A phenylalanine in a surface loop was the landmark of this site on the target, a chromo domain-containing protein from Planctomycetota. The binder was a nanobody (VHH), and each mutant was compared with the current lead, the best design up to that point. All structures and outcomes here were predicted by models, and none was checked by experiment.

Target sequence: MPAKRTKLASGARVRIKPGTKIPEVPDVCADDWTGVVVEAKGRAANLQYIIEWDDETEARMPQEFIQECEQAGLFYKMACLPHTEVEAIS

Starting nanobody: EVQLVESGGGLVQPGRSLTLSCAASGFTIKGQPMGWYRQAPGKQRELVAAIGPYSTFYADSVKGRFTISRDNAKNSIYLQMNSLRPEDTALYYCAAIRFDGPPLEYWGQGTQVTVSS

Backbone model:
């Protein structure tokens, strides 16, 4: 049976599915990055999550990614990703 | 329209403390990552501290000395600066931090912090 995907609430803990790239720095893969949902945007097929990465993920981020974000004035601890790339964890 | 107003800067002796304030208007800071940047003469602007809905970030040079906080009801963020050093001398700016989409360039005029004997 196809699994029903439920819209995640703010504060939900999540993990990023393999093959996902950070849109603003597409050379960086976010495989298995973890964080919490800050907010959901859009509906149905266009649903996206704003995610704030946890300290464990920050510790694993490539230094190059952090430097690129800082030079571009981007906050590297958050991202907006399609719901299809995000899975809930406990 | 969108305004960020920094205050609380001044001239202080090394080892003293200051609290910077940033009041935002024209948008709500709730859910928005916000940050304090500083720019010393002849240097590039650098991120000093940032606060998201669930976490904070501090540059290594200020860890343990500076504390960022937010008050969503007052639509404001703060920077508590303790154990100030001469190298903290800079113009301090509040900003909404970008993480996706086109860059948003909202900066205030800044507030000067000068740490000198």
């Amino acid at each position: 049976m196809p699994a029903k995907r439920t819209k995640l609430a703010s504060g939900a803990r999540v993990r990023i599915k393999p093959g996902t790239k950070i849109p603003e720095v597409p050379d960086v893969c976010a495989d298995d990055w973890t964080g919490v949902v800050v907010e959901a945007k859009g509906r149905a097929a266009n649903l996206q999550y704003i995610i704030e990465w946890d300290d464990e993920t920050e510790a694993r981020m490539p230094q190059e990614f952090i430097q690129e974000c800082e030079q571009a004035g981007l906050f590297y601890k958050m991202a907006c990703l399609p719901h299809t790339e995000v899975e809930a964890i406990s | 329209e969108v305004q960020l107003v920094e205050s609380g800067g001044g001239l202080v002796q090394p080892g003293r403390s200051l609290t910077l304030s940033c009041a935002a208007s024209g948008f709500t800071i709730k859910g928005q990552p916000m940050g304090w940047y500083r720019q010393a003469p002849g240097k590039q602007r650098e991120l000093v501290a940032a606060i998201g809905p669930y976490s904070t970030f501090y540059a290594d040079s200020v860890k343990g000395r500076f504390t960022i906080s937010r008050d969503n009801a007052k639509n404001s963020i703060y920077l508590q600066m303790n154990s100030l050093r001469p190298e903290d001398t800079a113009l301090y700016y509040c900003a909404a931090i970008r993480f996706d989409g086109p860059p948003l360039e909202y900066w205030g005029q800044g507030t000067q912090v000068t740490v000198s004997s």

Residues were numbered sequentially along each chain, without an antibody numbering scheme. In the starting complex, that phenylalanine, target Phe75, lay against binder Ala50 in CDR2 and Ile97 in CDR3. Nearby target strands offered nonpolar side chains, including Val38, Ile50 and Met78, alongside the charged Glu39, Lys41 and Glu52.

## Phe99Tyr

The CDR3 substitution Phe99Tyr performed about as well as the starting design in silico. Binder Phe99 had rested against target Ile50, Met78, Ala79 and Cys80. Tyrosine kept the aromatic ring and added a hydroxyl, which may explain the tolerance, but the mutant could not be placed reliably on the target. The starting design remained the current lead.

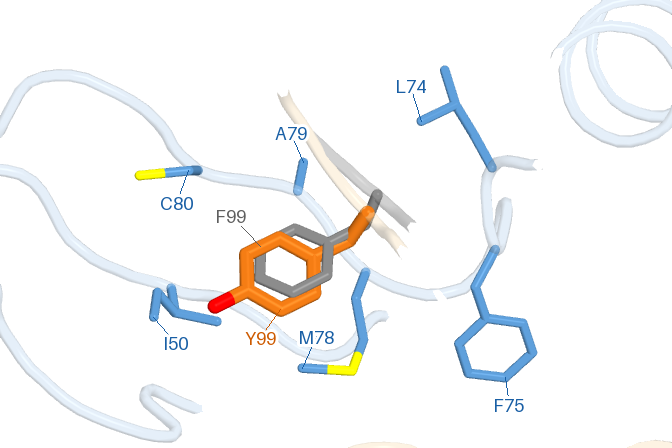
Phe99Tyr, with the old side chain in gray, the new one in orange, and target residues including Ile50, Met78 and Cys80 in blue. Dashes in these pictures mark polar contacts in a single prediction; the discussion ignores those that don't recur across predictions.

## Phe99Arg

At the same position, Phe99Arg underperformed the current lead in silico and was dropped. Its binding geometry was uncertain, but a flexible, charged side chain probably suited the nonpolar patch around target Ile50 and Met78 less well than a phenyl ring.

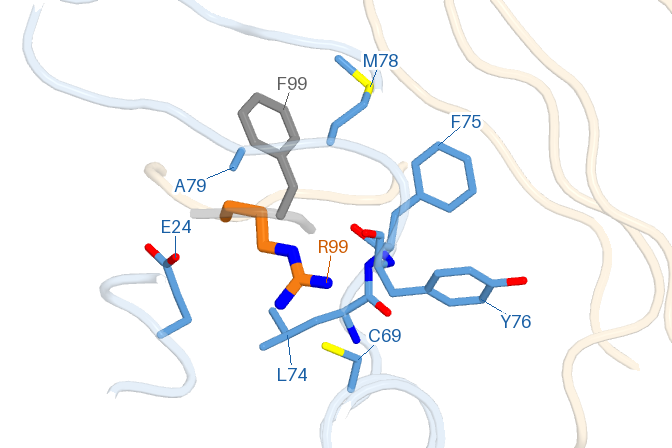
Phe99Arg laid onto the earlier design's pose, near target Glu24, Leu74, Phe75 and Met78.

## Asp100Gly

Asp100Gly, also in CDR3, left predicted binding essentially unchanged. The aspartate had leaned on target Cys80, whereas glycine formed a backbone-to-backbone hydrogen bond with that residue. One interaction may have offset the loss of the other, and the substitution was not adopted.

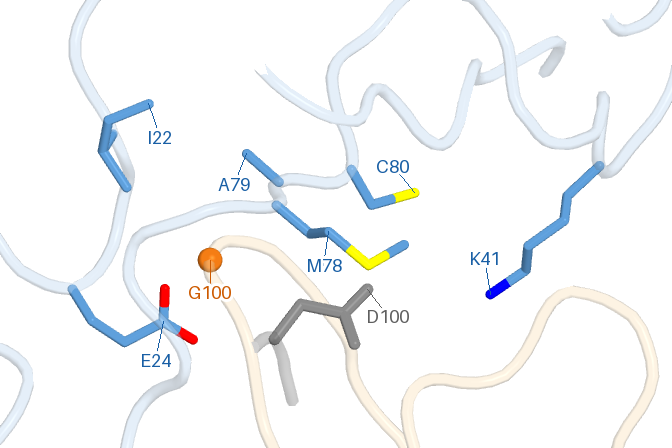
Asp100Gly with target Glu24, Lys41, Ala79 and Cys80.

## Gly31Asn

In CDR1, Gly31Asn outperformed the current lead by a wide margin in silico. Glycine had made no steady contact with the target. Asparagine reached target Val38 and hydrogen-bonded to Glu39, while the backbone of binder Thr56 gained a hydrogen bond to target Lys77.

The short amide side chain seemed well matched to this spot, able to cover part of a valine while donating a hydrogen bond to the neighboring carboxylate. Replacing glycine may also have steadied the loop. This mutant became the current lead.

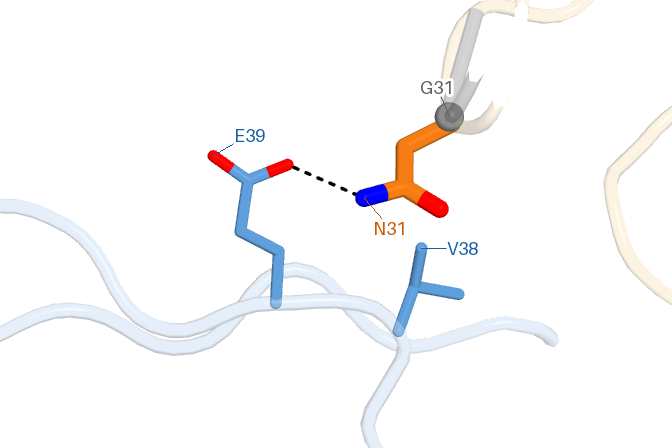
Gly31Asn beside target Val38 and Glu39.

## Tyr54Gln

The CDR2 mutant Tyr54Gln was predicted to bind more tightly than the current lead. Tyrosine had lain across target Val36, Val38 and Glu52. Glutamine gave up that packing but kept the hydrogen bond from its backbone to Glu52, and binder Pro53 now settled against the same glutamate.

A slimmer, polar side chain may have let the loop sit more comfortably around this acidic residue, although the contacts alone did not fully explain the gain. Gln54 was carried forward with Asn31.

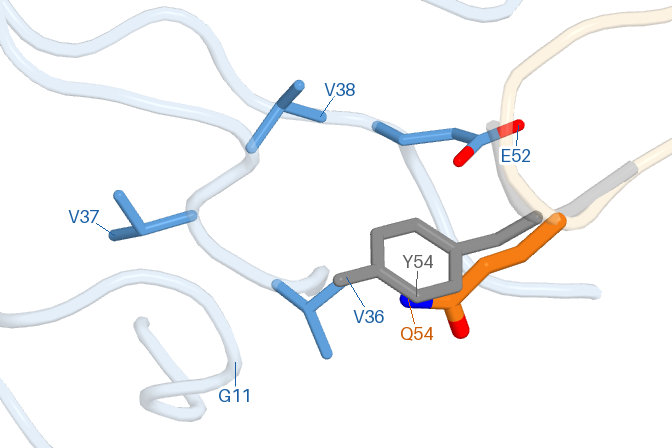
Tyr54Gln with target Gly11, Val36, Val38 and Glu52.

## Asp100Phe

Asp100Phe in CDR3 was predicted to bind far more weakly and was discarded. In the current lead, the aspartate now formed a salt bridge with target Lys41 besides touching Cys80. Phenylalanine met a broad, largely nonpolar target surface including Ile22, Val25, Phe65 and Leu74. Its backbone hydrogen-bonded to that of Cys80, which binder Pro102 also reached.

The lost charge pair, or the strain of accommodating a ring, may have outweighed these additions. More extensive contact did not guarantee a better prediction.

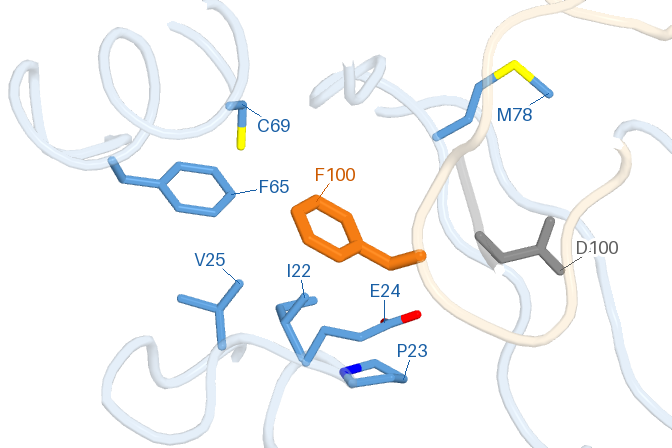
Asp100Phe among target Ile22, Pro23, Glu24, Val25 and Phe65.

## Ser55Gly

With Ser55Gly in CDR2, the nanobody greatly underperformed the current lead in silico. Serine had hydrogen-bonded to target Glu52 through both its backbone and its hydroxyl. No dependable complex emerged for the mutant, but glycine necessarily removed the hydroxyl and probably loosened the loop. Serine was retained.

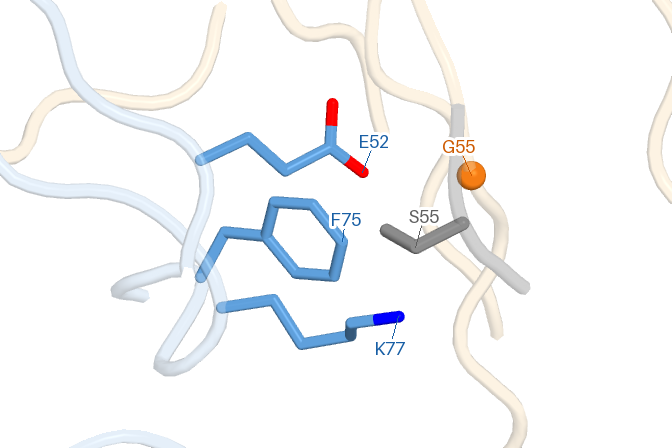
Ser55Gly near target Glu52, Phe75 and Lys77.

## Ile51Tyr

Much weaker binding was predicted for Ile51Tyr in CDR2, and it was set aside. Isoleucine had only grazed target Phe75, and the mutant's placement was unresolved, so contacts did not explain the loss. This position usually faces into a nanobody's own fold, where a tyrosine could have disturbed the support beneath CDR2.

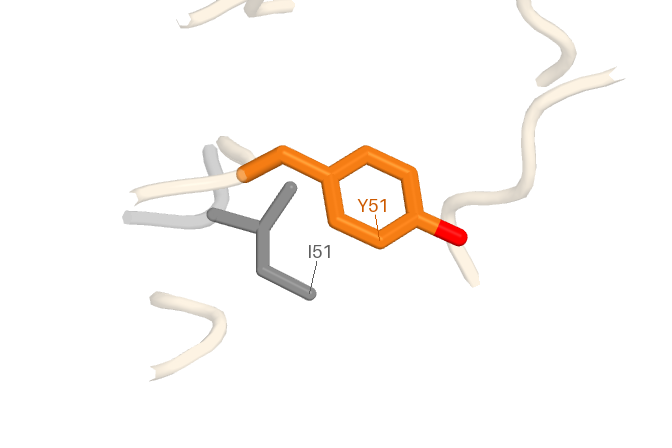
Ile51Tyr, with no target residue close enough to be drawn.

## Ser55His

Ser55His in CDR2 underperformed heavily in silico, leaving the current lead unchanged. The model offered no trustworthy arrangement to replace serine's hydrogen bonds with target Glu52. Histidine can donate a hydrogen bond too, but its ring is bulkier and holds the donor farther from the backbone. Together with the glycine mutant, this suggested that both serine's small size and its hydroxyl mattered.

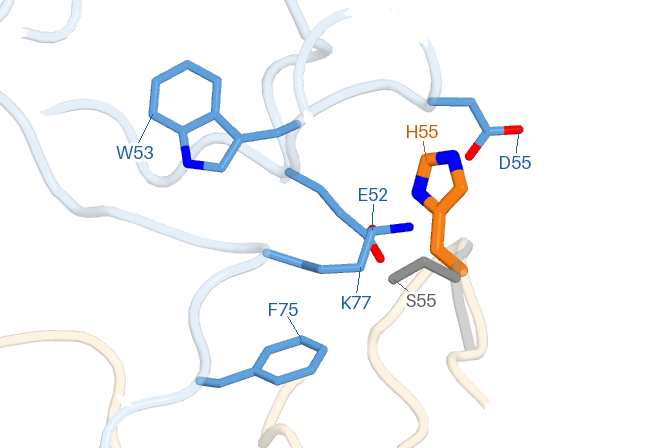
Ser55His with target Glu52, Trp53, Asp55, Phe75 and Lys77.

## Phe99Trp

The CDR3 mutant Phe99Trp was predicted to bind much more weakly than the current lead. Tryptophan preserved phenylalanine's contacts with target Ile50, Met78 and Ala79 and added Cys80. However, binder Arg98 lost its hydrogen bond to the target Ala72 backbone and its contact with Leu74, while binder Asp100 lost its salt bridge to target Lys41.

The larger ring apparently fitted at its neighbors' expense. Across the substitutions tried here, a single aromatic ring seemed the best match, and Phe99 stayed.

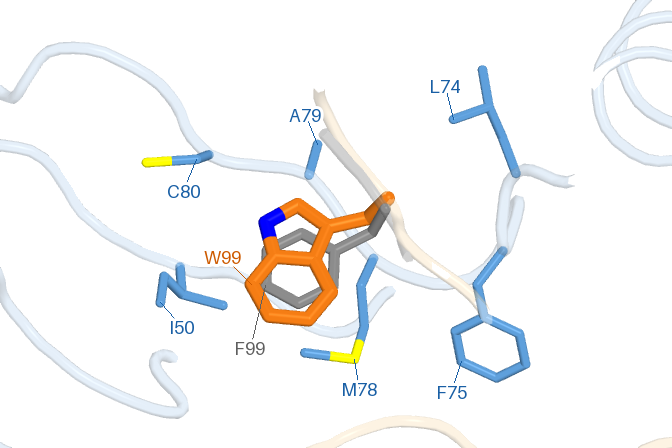
Phe99Trp with target Ile50, Leu74, Met78, Ala79 and Cys80.

## Pro33Ile

Pro33Ile, in CDR1, greatly underperformed in silico and was not kept. Proline had nestled against target Phe75 and Met78 in the current lead. The mutant's contacts could not be assigned with confidence, but since isoleucine is also nonpolar, hydrophobicity alone appeared insufficient at this position.

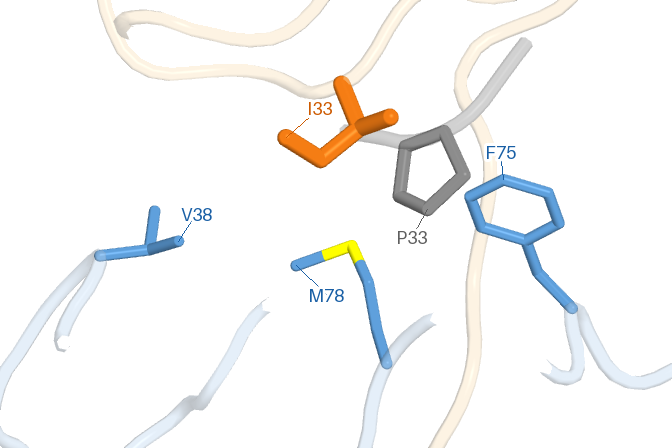
Pro33Ile beside target Val38, Phe75 and Met78.

## Pro33Thr

For Pro33Thr, the prediction was again far weaker binding than the current lead. The smaller, more polar threonine gave no reliable picture of the interface around target Phe75 and Met78. Both replacements branched near the backbone and lacked proline's ring, suggesting that its compact shape or its restraint on CDR1 was important. Proline remained.

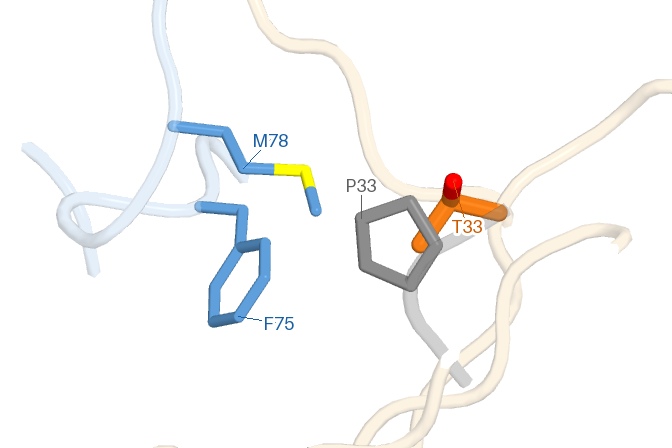
Pro33Thr beside target Phe75 and Met78.

## Gly52Gln

The CDR2 substitution Gly52Gln underperformed by a large margin in silico and was rejected. Glycine had made only glancing contact with target Glu52 and Phe75. The mutant's position on the target was uncertain, but a long, polar side chain plausibly found too little room between the loop and the target surface.

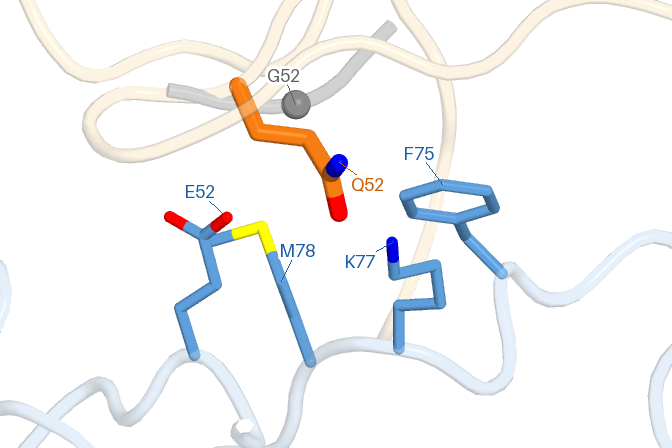
Gly52Gln near target Glu52, Phe75, Lys77 and Met78.

## Thr56Ile

Thr56Ile in CDR2 was predicted to bind about as tightly as the current lead. Threonine and isoleucine each hydrogen-bonded to target Lys77 through the binder backbone. That interaction did not require the threonine hydroxyl, which probably explained the indifference. The current lead kept Thr56.

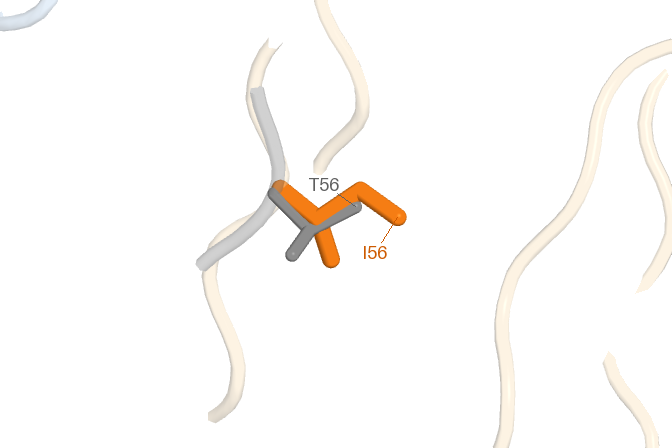
Thr56Ile, with no target residue near enough to appear.

## Gly101Tyr

In CDR3, Gly101Tyr was predicted to bind more weakly and was not carried forward. The hydrogen bond from the binder backbone to target Glu24 survived, and the new ring also lay against that glutamate. These contacts did not account for the decline, although the loop may have favored a backbone shape more accessible to glycine.

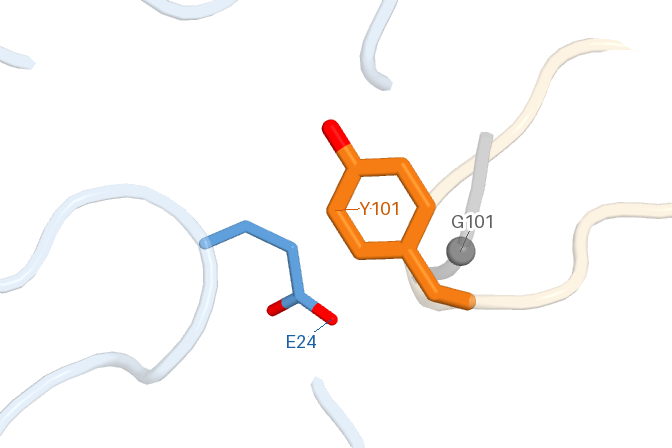
Gly101Tyr next to target Glu24.

## Arg98Leu

The CDR3 mutant Arg98Leu severely underperformed the current lead in silico. Arginine had hydrogen-bonded to the backbone of target Ala72, stretched along Leu74 and paired its own backbone with that of Phe75. Leucine merely brushed Leu74.

Arginine's long nonpolar stem and hydrogen-bonding tip seemed to suit a target loop that exposed both a leucine and backbone carbonyls. The loss of even the backbone pairing suggested that the side chain helped position CDR3. Arg98 was retained.

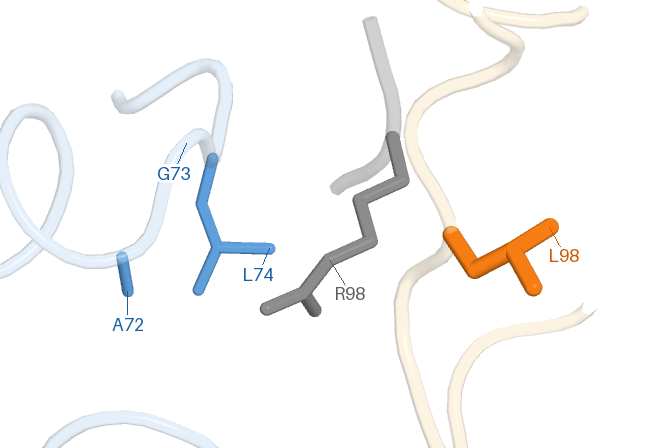
Arg98Leu with target Ala72, Gly73 and Leu74.

## Phe57Leu

Phe57Leu in CDR2 outperformed the current lead in silico. Phenylalanine had contacted only target Tyr76, whereas leucine fitted against Phe75, Tyr76 and Lys77. The smaller, branched side chain probably followed the contour of this target loop better than a flat ring, while remaining nonpolar. Leu57 joined Asn31 and Gln54 in the current lead.

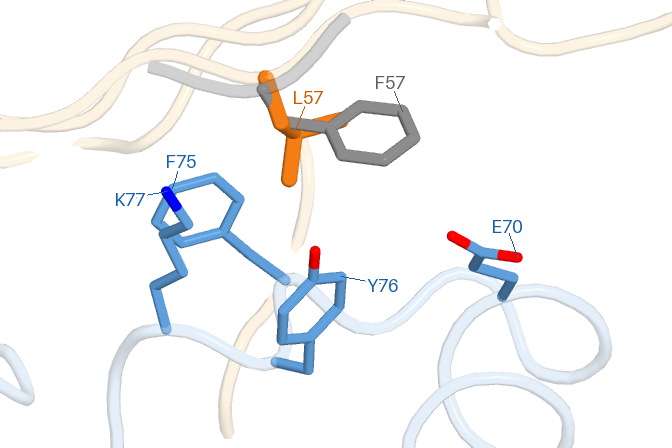
Phe57Leu with target Glu70, Phe75, Tyr76 and Lys77.

## Asp100Phe with Leu57 present

Introduced into this updated lead, Asp100Phe was once more predicted to bind far more weakly. The salt bridge to target Lys41 gave way to contacts with Ile22, Val25, Phe65 and their neighbors, plus a backbone hydrogen bond with Cys80. Binder Ser55 also came against target Lys77. Because glycine had been tolerated here before the salt bridge appeared, ring bulk and lost charge both remained possible causes. Aspartate stayed.

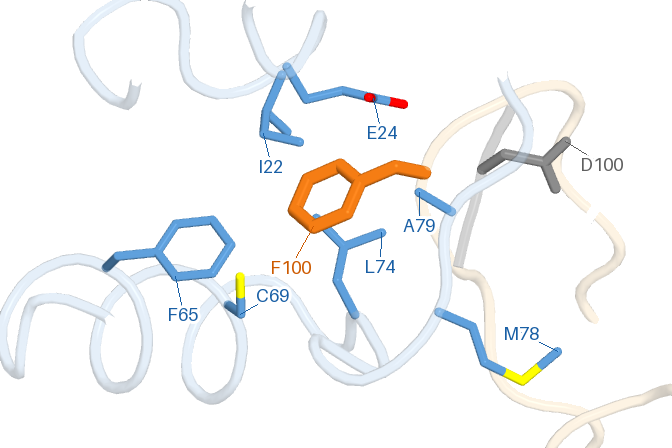
Asp100Phe among target Ile22, Glu24, Phe65, Cys69 and Leu74.

## Gly52Ala

Gly52Ala in CDR2 came out roughly level with the current lead in silico and was not adopted. Alanine turned glycine's faint contact with target Phe75 into closer packing, and binder Gln54 gained contact with target Val36 and Glu52. In exchange, binder Pro53 lost its packing against Glu52, and binder Thr56 lost its hydrogen bond to target Lys77. The gains and losses seemed to cancel, in a space that apparently admitted a methyl group but not a glutamine.

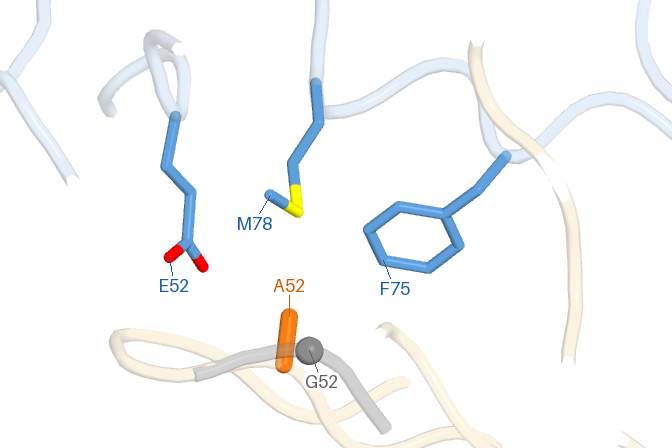
Gly52Ala near target Glu52, Phe75 and Met78.

## What the predictions favored

The best design overall carried Gly31Asn, Tyr54Gln and Phe57Leu. It far outperformed the starting nanobody in silico, and its interface was modelled with confidence.

Final nanobody: EVQLVESGGGLVQPGRSLTLSCAASGFTIKNQPMGWYRQAPGKQRELVAAIGPQSTLYADSVKGRFTISRDNAKNSIYLQMNSLRPEDTALYYCAAIRFDGPPLEYWGQGTQVTVSS

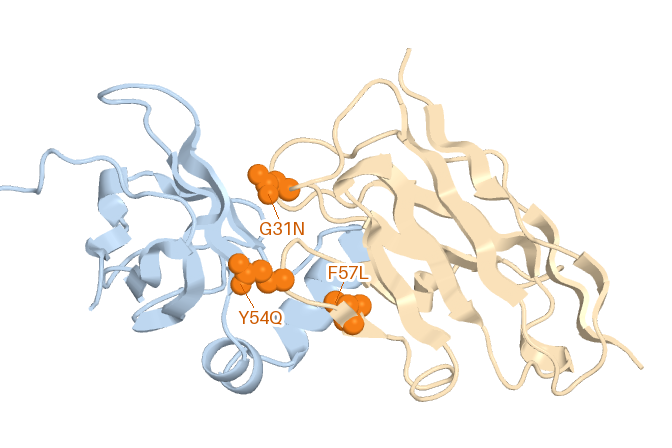
The whole final complex, with the target in pale blue, the binder in pale orange and the side chains introduced by Gly31Asn, Tyr54Gln and Phe57Leu as orange spheres.

The predictions favored a closely fitted nonpolar center. Binder Pro33, Ala50, Leu57 and Ile97 surrounded target Phe75, while binder Pro33, Pro53 and Phe99 covered target Met78. Shape appeared to matter throughout: proline was preferred at binder position 33, leucine over phenylalanine at 57, and a single aromatic ring at 99.

Around that center, they favored polar side chains with specific partners. On the binder, these were an amide at 31 for target Glu39, a small hydroxyl at 55 for target Glu52, arginine at 98 for the target Ala72 backbone, and aspartate at 100 where it could reach target Lys41. Binder positions 54, 56 and 101 bonded through their backbones, with glutamine preferred to tyrosine at 54, either threonine or isoleucine accepted at 56, and glycine preferred to tyrosine at 101.

The changes to avoid, according to the predictions, were replacing binder Pro33, Ser55 or Arg98, placing arginine or tryptophan at 99, and adding large side chains at 51, 52, 100 or 101. Added bulk often brought added contact, yet the models favored side chains sized to their space and matched to the chemistry facing them.